Student: What is the target, and how does the starting design sit on it?

The target is a flavodoxin family protein from Oceanispirochaeta: MSVCIVLAHGDSSSLSSQVFLELNAVLESKGVEVLKQNLYKDEFDPVLPLDELKRRMSLDPLVSRYSIELGLSDRVIIIHPDWWSGPPAILKGWVDRLFRPGTAYDEVRDFPGDEAEFIPLLSGKRVDVVVLSHRDVSSESLQKFWQDDVFGWCGVVDFELHHLSGIGAKEAGEIGAWKRSLVRKLSGVS

The starting design is a 66-residue minibinder: ATDAEVDEILDLLDELWTLAIKRGQYNKPPSSPPSPAERRRMDELLAALSKYLGPEEIEEIEEALQ

The two are predicted to dock like this:
């Protein structure tokens, strides 16, 4: 079993980064193979180049590595802050550059000139998305984006969004308790 | 790691974050660096974590503690 964990936060002391590090530590202590995609630390380039619009593969070695890791993983965990009711730009770029034909879906034709058949390639994977919002806001748009528009089109049916909102008004103990409960849940403890 | 050992890992990490962030406040920059006594305690906590974690994981945690 392998788990791909994606982090989209550049501040190593942030709650997002703490969730990422704690999940990595716990999963590895249990002998789980963890494939880590720390987008800011790896300096991932989020801009899909125009020449890649015409290709099945990226010439960027990091995009290629991330794509292979996504395809190999039984489970994907994405951790990001809520920036303007969306993911950070670097994480949207991860979607733009990885969710390409041959990786997240494919298109096939029986004969030249036929309409292409859309083939989802992420079926059977479990996906968890962790969203952290400073303000007390809804995760409804992020739920639709991740569950329906990104992963659902690519065949994922086993999906959960985990949202902590209102962090700016919460006590550190409440945040810490939520984090512990989340890490235990996502690492299969109790 | 057993469920009890996971709880110990998480307890050790909670203390590390408290020392590094000063008072466990999230989304807030550290107000001051750790004292020499706090740094010694952090080293003790990292040593305890090494019972469960390999050197790569310890290094990643150390980098996050800055």
């Amino acid at each position: 079993m392998s788990v791909c964990i994606v982090l989209a936060h550049g501040d190593s002391s942030s709650l997002s980064s703490q969730v990422f590090l704690e999940l990595n530590a716990v999963l590895e202590s249990k002998g789980v193979e963890v494939l880590k995609q720390n987008l800011y630390k790896d300096e991932f380039d989020p801009v899909l180049p125009l020449d890649e619009l015409k290709r099945r593969m990226s010439l960027d070695p990091l995009v290629s590595r991330y794509s292979i890791e996504l395809g190999l993983s039984d489970r994907v965990i994405i951790i990001h802050p809520d920036w303007w009711s969306g993911p950070p730009a670097i994480l949207k770029g991860w979607v733009d550059r990885l969710f390409r034909p041959g990786t997240a879906y494919d298109e096939v034709r029986d004969f030249p000139g036929d309409e292409a058949e859309f083939i989802p390639l992420l079926s059977g994977k479990r996906v968890d998305v962790v969203v952290l919002s400073h303000r007390d806001v809804s995760s409804e748009s992020l739920q639709k984006f991740w569950q329906d528009d990104v992963f659902g089109w690519c065949g994922v049916v086993d999906f959960e969004l985990h949202h902590l909102s209102g962090i700016g008004a919460k006590e550190a103990g409440e945040i810490g308790a939520w984090k512990r409960s989340l890490v235990r849940k996502l690492s299969g403890v109790s | 790691a057993t469920d009890a050992e996971v709880d110990e890992i998480l307890d050790l990490l909670d203390e590390l974050w408290t020392l590094a962030i000063k008072r466990g406040q999230y989304n807030k920059p550290p107000s001051s660096p750790p004292s020499p006594a706090e740094r010694r305690r952090m080293d003790e906590l990292l040593a305890a974590l090494s019972k469960y974690l390999g050197p790569e994981e310890i290094e990643e945690i150390e980098e996050a503690l800055q």

Tutor: Every structure and effect here comes from a computer prediction of the interface, not from measurement. The binder's first helix lays Val6, Leu10, Leu13 and Trp17 along the target helix bearing Gln18, Glu22 and Val26, while its Asp7, Asp11 and Asp14 pair with target Arg180. Binder loop residues Tyr26 and Leu53 add packing, and in the third helix Glu60 and Glu63 form salt bridges to target Lys36 and Lys41.

Student: What does p.Ala64Ile do in that third helix?

Tutor: It is expected to reduce affinity. The backbone of Ala64 hydrogen-bonds to target Ser12. Isoleucine loses that bond and rests against target Leu21, as binder Leu13 and Ile61 now do too. The extra hydrophobic contact apparently fails to compensate, and the starting design remains the baseline.

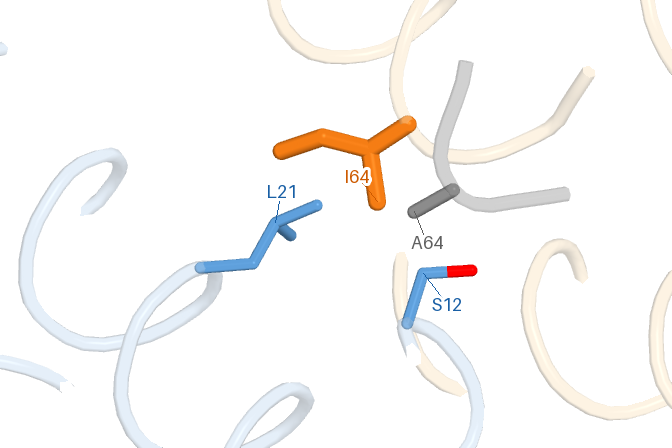
Binder mutation p.Ala64Ile near target Ser12 and Leu21, with the old side chain gray, the new one orange and target residues blue. Here and below, any dashes link polar atoms that lie close in one sampled model; the text follows the consensus of the predictions, so the two can differ.

Student: And p.Val6Leu, in the first helix?

Tutor: That is expected to hurt badly. Val6 nestles against target Val26 and Val189, whereas the leucine variant has no reliable predicted placement. Both side chains are hydrophobic, so the likely problem is fitting a longer one into a snug space.

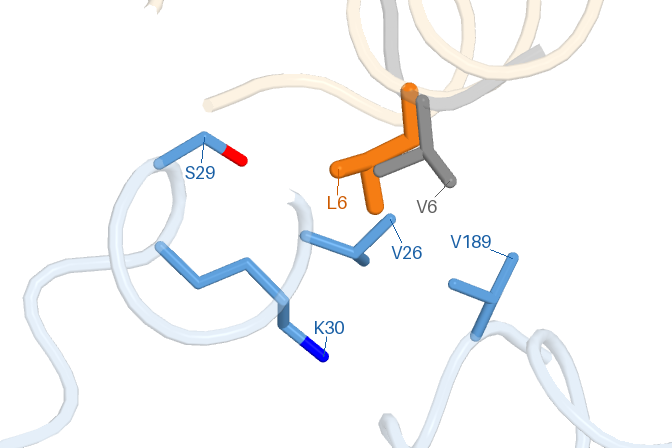
Mutation p.Val6Leu with target Val26, Ser29, Lys30 and Val189.

Student: What about p.Leu10Glu/p.Glu60Met?

Tutor: The pair is expected to reduce affinity sharply. Leu10 normally lies against target Glu22, Val26 and Arg180, and Glu60 pairs with target Lys36, but this variant cannot be positioned with confidence. Burying an acid beside Glu22 could be costly, as could removing the salt bridge; the two effects cannot be separated.

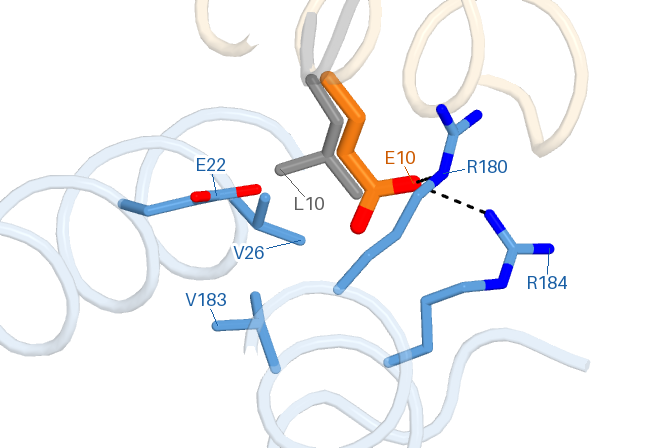
Mutation p.Leu10Glu with target Glu22, Val26, Arg180, Val183 and Arg184.

Student: How does p.Ile9Leu fare?

Tutor: It is expected to hurt. Ile9, in the first helix, only grazes target Val26 and Ser29. Leucine settles against target Ala25 and Val26, but binder Leu10 loses its contact with target Glu22. Closer packing here may disturb the neighbor's fit.

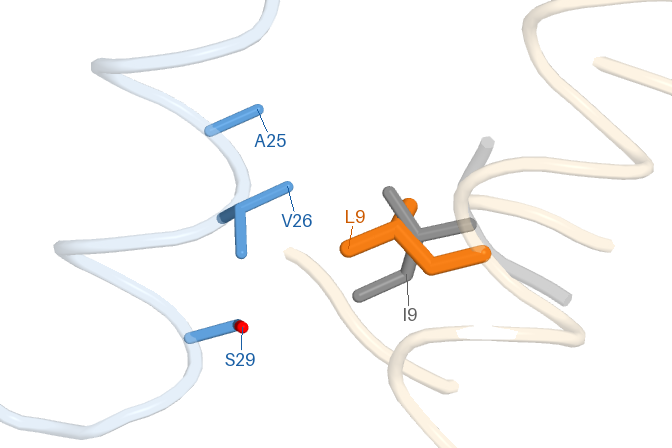
Mutation p.Ile9Leu with target Ala25, Val26 and Ser29.

Student: What happens with p.Tyr26Gly, in the loop?

Tutor: This mutation is expected to enhance affinity, and it enters the baseline. Tyr26 lies against target Leu15 and Ile175 and hydrogen-bonds to target Lys179, while glycine merely brushes target Ser13 and Ser14. The contacts don't explain the gain. Possibly glycine's backbone freedom lets the loop settle more comfortably.

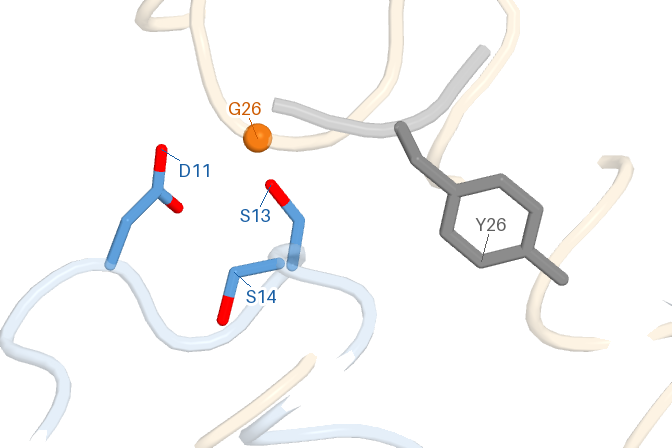
Mutation p.Tyr26Gly, with the old binder laid onto the new pose, near target Asp11, Ser13 and Ser14.

Student: And p.Gln25Lys/p.Glu57Leu on top of that?

Tutor: Together they are expected to help, so both are carried forward. In the loop, Gln25 skims target Ser13 and Ile167, and lysine finds no lasting partner. In the third helix, Glu57 lies on target Asn24, Ala25 and Glu28, pairing with target Lys36 but sitting close to Glu28's negative charge. Leucine keeps the packing and sheds both the salt bridge and the repulsion. Elsewhere, binder Ala64 gains contact with target Ser12, and binder Leu10 leaves target Val183. Relief of the repulsion is plausible, though neither mutation can be credited alone.

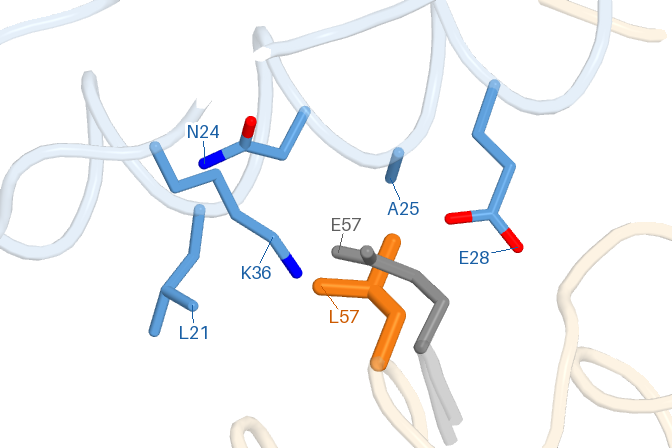
Mutation p.Glu57Leu with target Leu21, Asn24, Ala25, Glu28 and Lys36.

Student: What comes of p.Ala1Leu/p.Leu53Ile?

Tutor: Affinity is expected to stay about the same, and the baseline stands. At the binder's tip, Leu1 touches target Ser29 and Lys30 but lacks alanine's backbone hydrogen bond to Ser29. Ile53 keeps leucine's contact with target Ala25 and adds target Glu28. Each change may be harmless, or they may cancel.

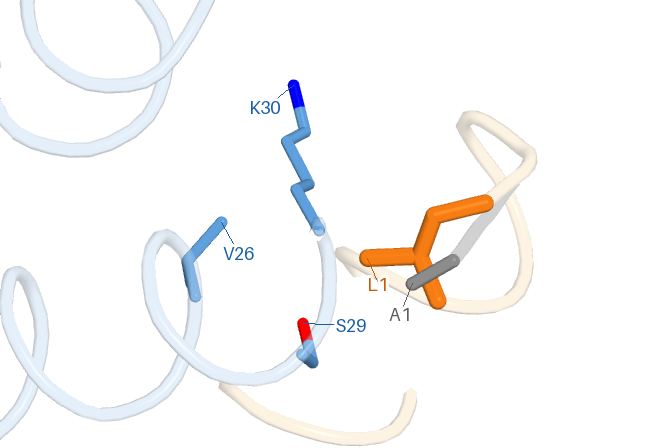
Mutation p.Ala1Leu with target Val26, Ser29 and Lys30.

Student: What does p.Leu10Gly do?

Tutor: It is expected to reduce affinity greatly. Leucine's packing against target Glu22, Val26 and Arg180 dwindles to faint contact with Glu22 and Arg180. Binder Trp17 picks up target Ser12 and Ser13 but loses its hydrogen bond to Glu22, and binder Ala1 loses its bond to target Ser29. Glycine probably leaves a hollow in the interface, and it also tends to destabilize helices.

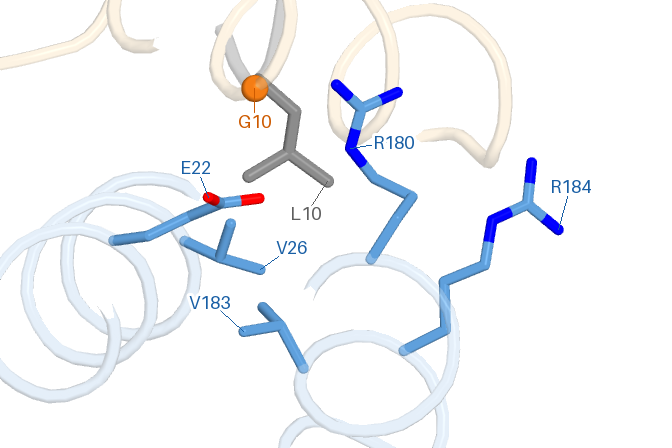
Mutation p.Leu10Gly with target Glu22, Val26, Arg180, Val183 and Arg184.

Student: And p.Asp3Gln, near the start of the first helix?

Tutor: The variant is expected to hurt binding. Asp3 rests on target Val189, whereas glutamine holds no consistent contact, and the salt bridge from binder Asp7 to target Arg180 disappears. Aspartate often stabilizes a helix's first turn, so it may help keep this end in position.

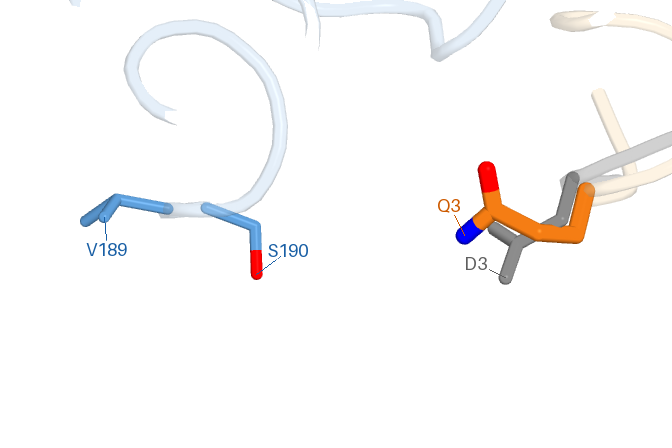
Mutation p.Asp3Gln with target Val189 and Ser190.

Student: How about p.Asp3Tyr/p.Leu13Tyr?

Tutor: These are expected to hurt a great deal. In the baseline, Asp3 touches target Val189 and Leu13 touches target Glu22; with the tyrosines, no trustworthy binding arrangement emerges. The rings may be too bulky for this helix face, but either mutation could be responsible.

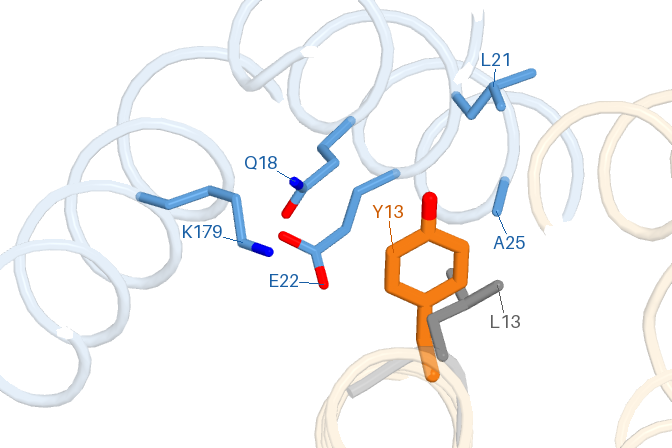
Mutation p.Leu13Tyr with target Gln18, Leu21, Glu22, Ala25 and Lys179.

Student: What is the effect of p.Leu53Lys?

Tutor: Lysine there is expected to reduce affinity severely. Leu53 covers target Ala25, and without it the binder's placement becomes uncertain. Alanine's methyl group offers nothing to a charge. Since isoleucine is tolerated in the earlier pair, this position seems to need a hydrophobic side chain.

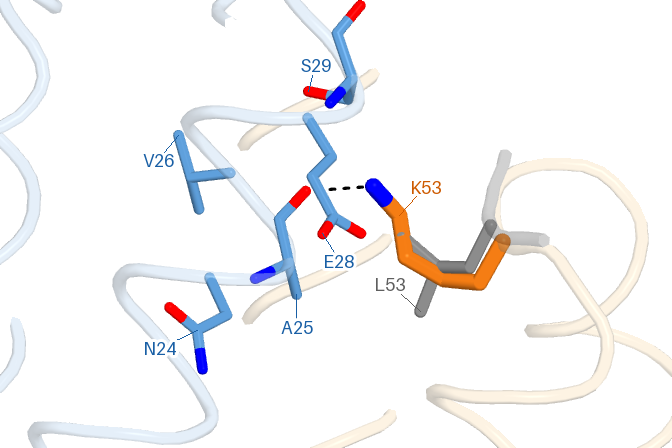
Mutation p.Leu53Lys with target Asn24, Ala25, Val26, Glu28 and Ser29.

Student: And p.Leu57Gln?

Tutor: It is expected to hurt. Glutamine keeps contact with target Glu28 and hydrogen-bonds to target Lys36, but gives up leucine's packing on target Asn24 and Ala25. Binder Gly54 also loses its backbone hydrogen bond to Glu28. Glutamine is uncharged, so avoiding repulsion appears insufficient: leucine's nonpolar surface probably matters too.

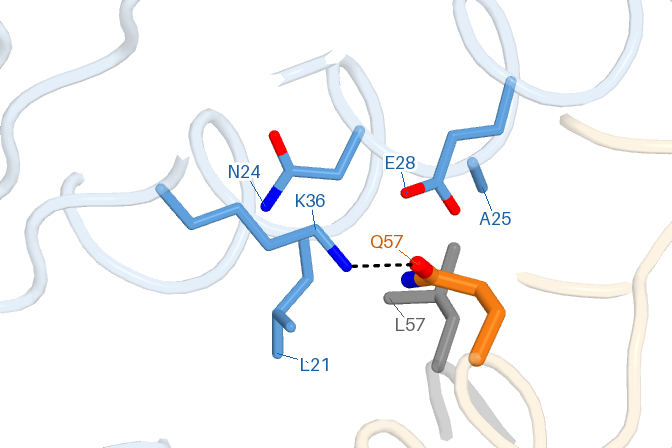
Mutation p.Leu57Gln with target Leu21, Asn24, Ala25, Glu28 and Lys36.

Student: What about p.Ile9Met/p.Gly54Ser?

Tutor: This combination is expected to reduce affinity. Methionine presses on target Ala25, Val26 and Ser29, where isoleucine makes only glancing contact. In the loop, Ser54 hydrogen-bonds to target Glu28, as the glycine backbone does. However, binder Asp7 loses its salt bridge to target Arg180. The blame can't be assigned, though closer packing at position 9 again brings no net benefit.

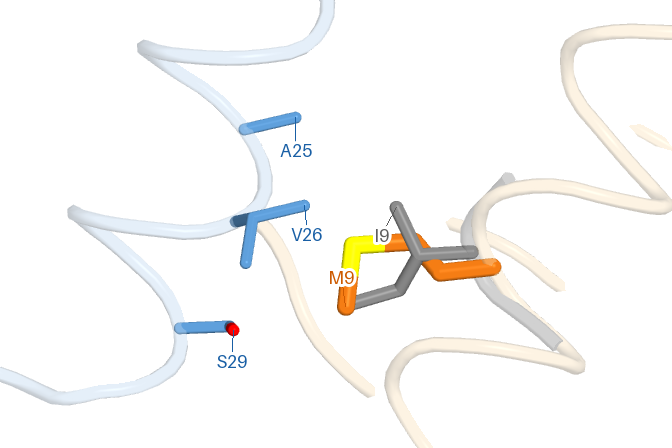
Mutation p.Ile9Met with target Ala25, Val26 and Ser29.

Student: How does p.Asp3Leu/p.Asp11Glu turn out?

Tutor: It is expected to hurt. Leu3 preserves the contact with target Val189, but Glu11 fails to keep aspartate's salt bridge to target Arg180. Binder Asp7 loses Arg180 as well, while binder Leu10 gains contact with target Arg184. The thinner charge network is a likely cause, with either mutation possibly contributing.

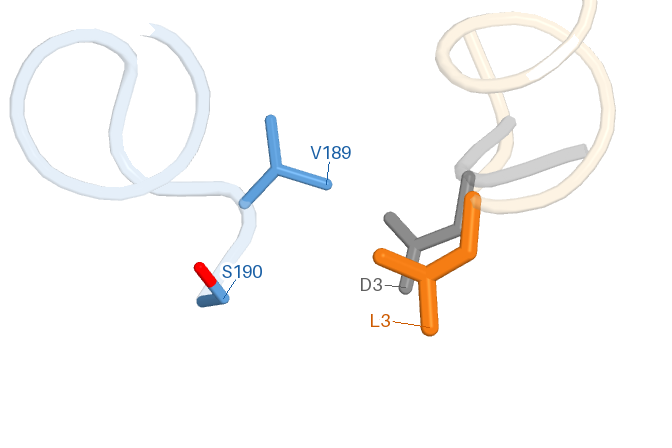
Mutation p.Asp3Leu with target Val189 and Ser190.

Student: And p.Leu65Val, in the third helix?

Tutor: Valine is expected to enhance affinity, and it joins the baseline. Neither side chain makes sustained contact with the target. Binder Lys25 now meets target Ser13, while binder Ala64 leaves target Ser12. Any benefit is presumably indirect, and these contacts don't account for it.

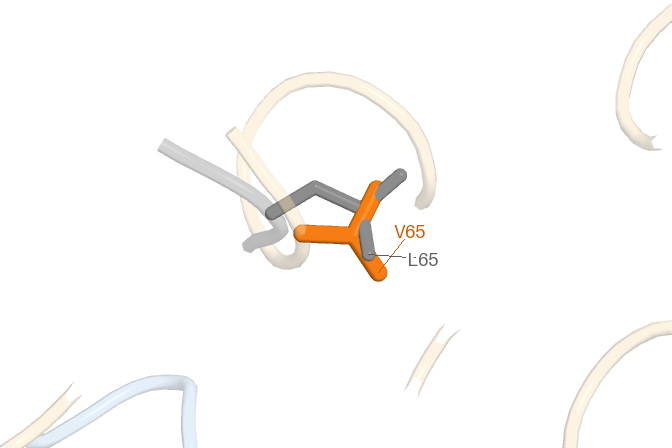
Mutation p.Leu65Val, with no target residue close enough to be drawn.

Student: Which design is best overall?

Tutor: The one carrying p.Gln25Lys/p.Tyr26Gly/p.Glu57Leu/p.Leu65Val. Its interface is predicted confidently, and it is expected to bind far better than the start.

Its sequence is: ATDAEVDEILDLLDELWTLAIKRGKGNKPPSSPPSPAERRRMDELLAALSKYLGPELIEEIEEAVQ

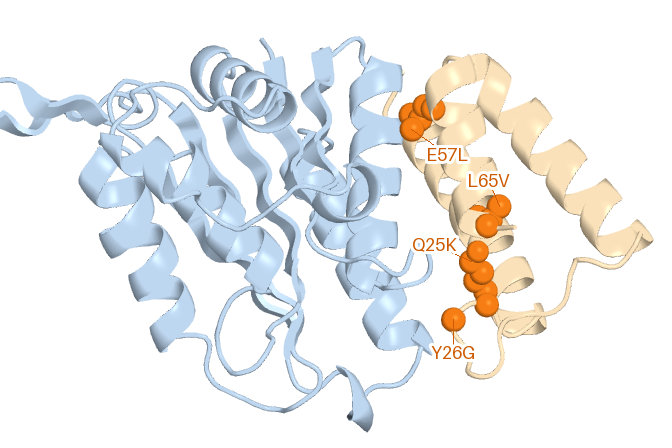
The final complex, with the target pale blue, the binder pale orange and side chains that differ from the start as orange spheres.

Student: So what does this target want from a binder?

Tutor: The predictions favor closely fitted hydrophobic side chains along the target helix from Glu22 to Glu28. That means compact Val6 against target Val26 and Val189, Leu10 against target Glu22, Val26 and Arg180, and aliphatic residues at binder positions 53 and 57 over target Ala25. Binder Leu13 and Trp17 extend this surface, though neither is varied alone.

Around it, they favor keeping binder Asp3 and the acidic Asp7, Asp11 and Asp14 facing target Arg180. Binder Glu60 and Glu63 retain their salt bridges to target Lys36 and Lys41. Glycine is preferred to tyrosine at binder position 26, and valine to leucine at 65, for reasons that remain unclear.

They argue against lengthening the side chain at position 6, removing it at 10, or putting lysine at 53 or glutamine at 57. Extra packing at 9 or 64 is not expected to help either, and it comes with the loss of existing contacts.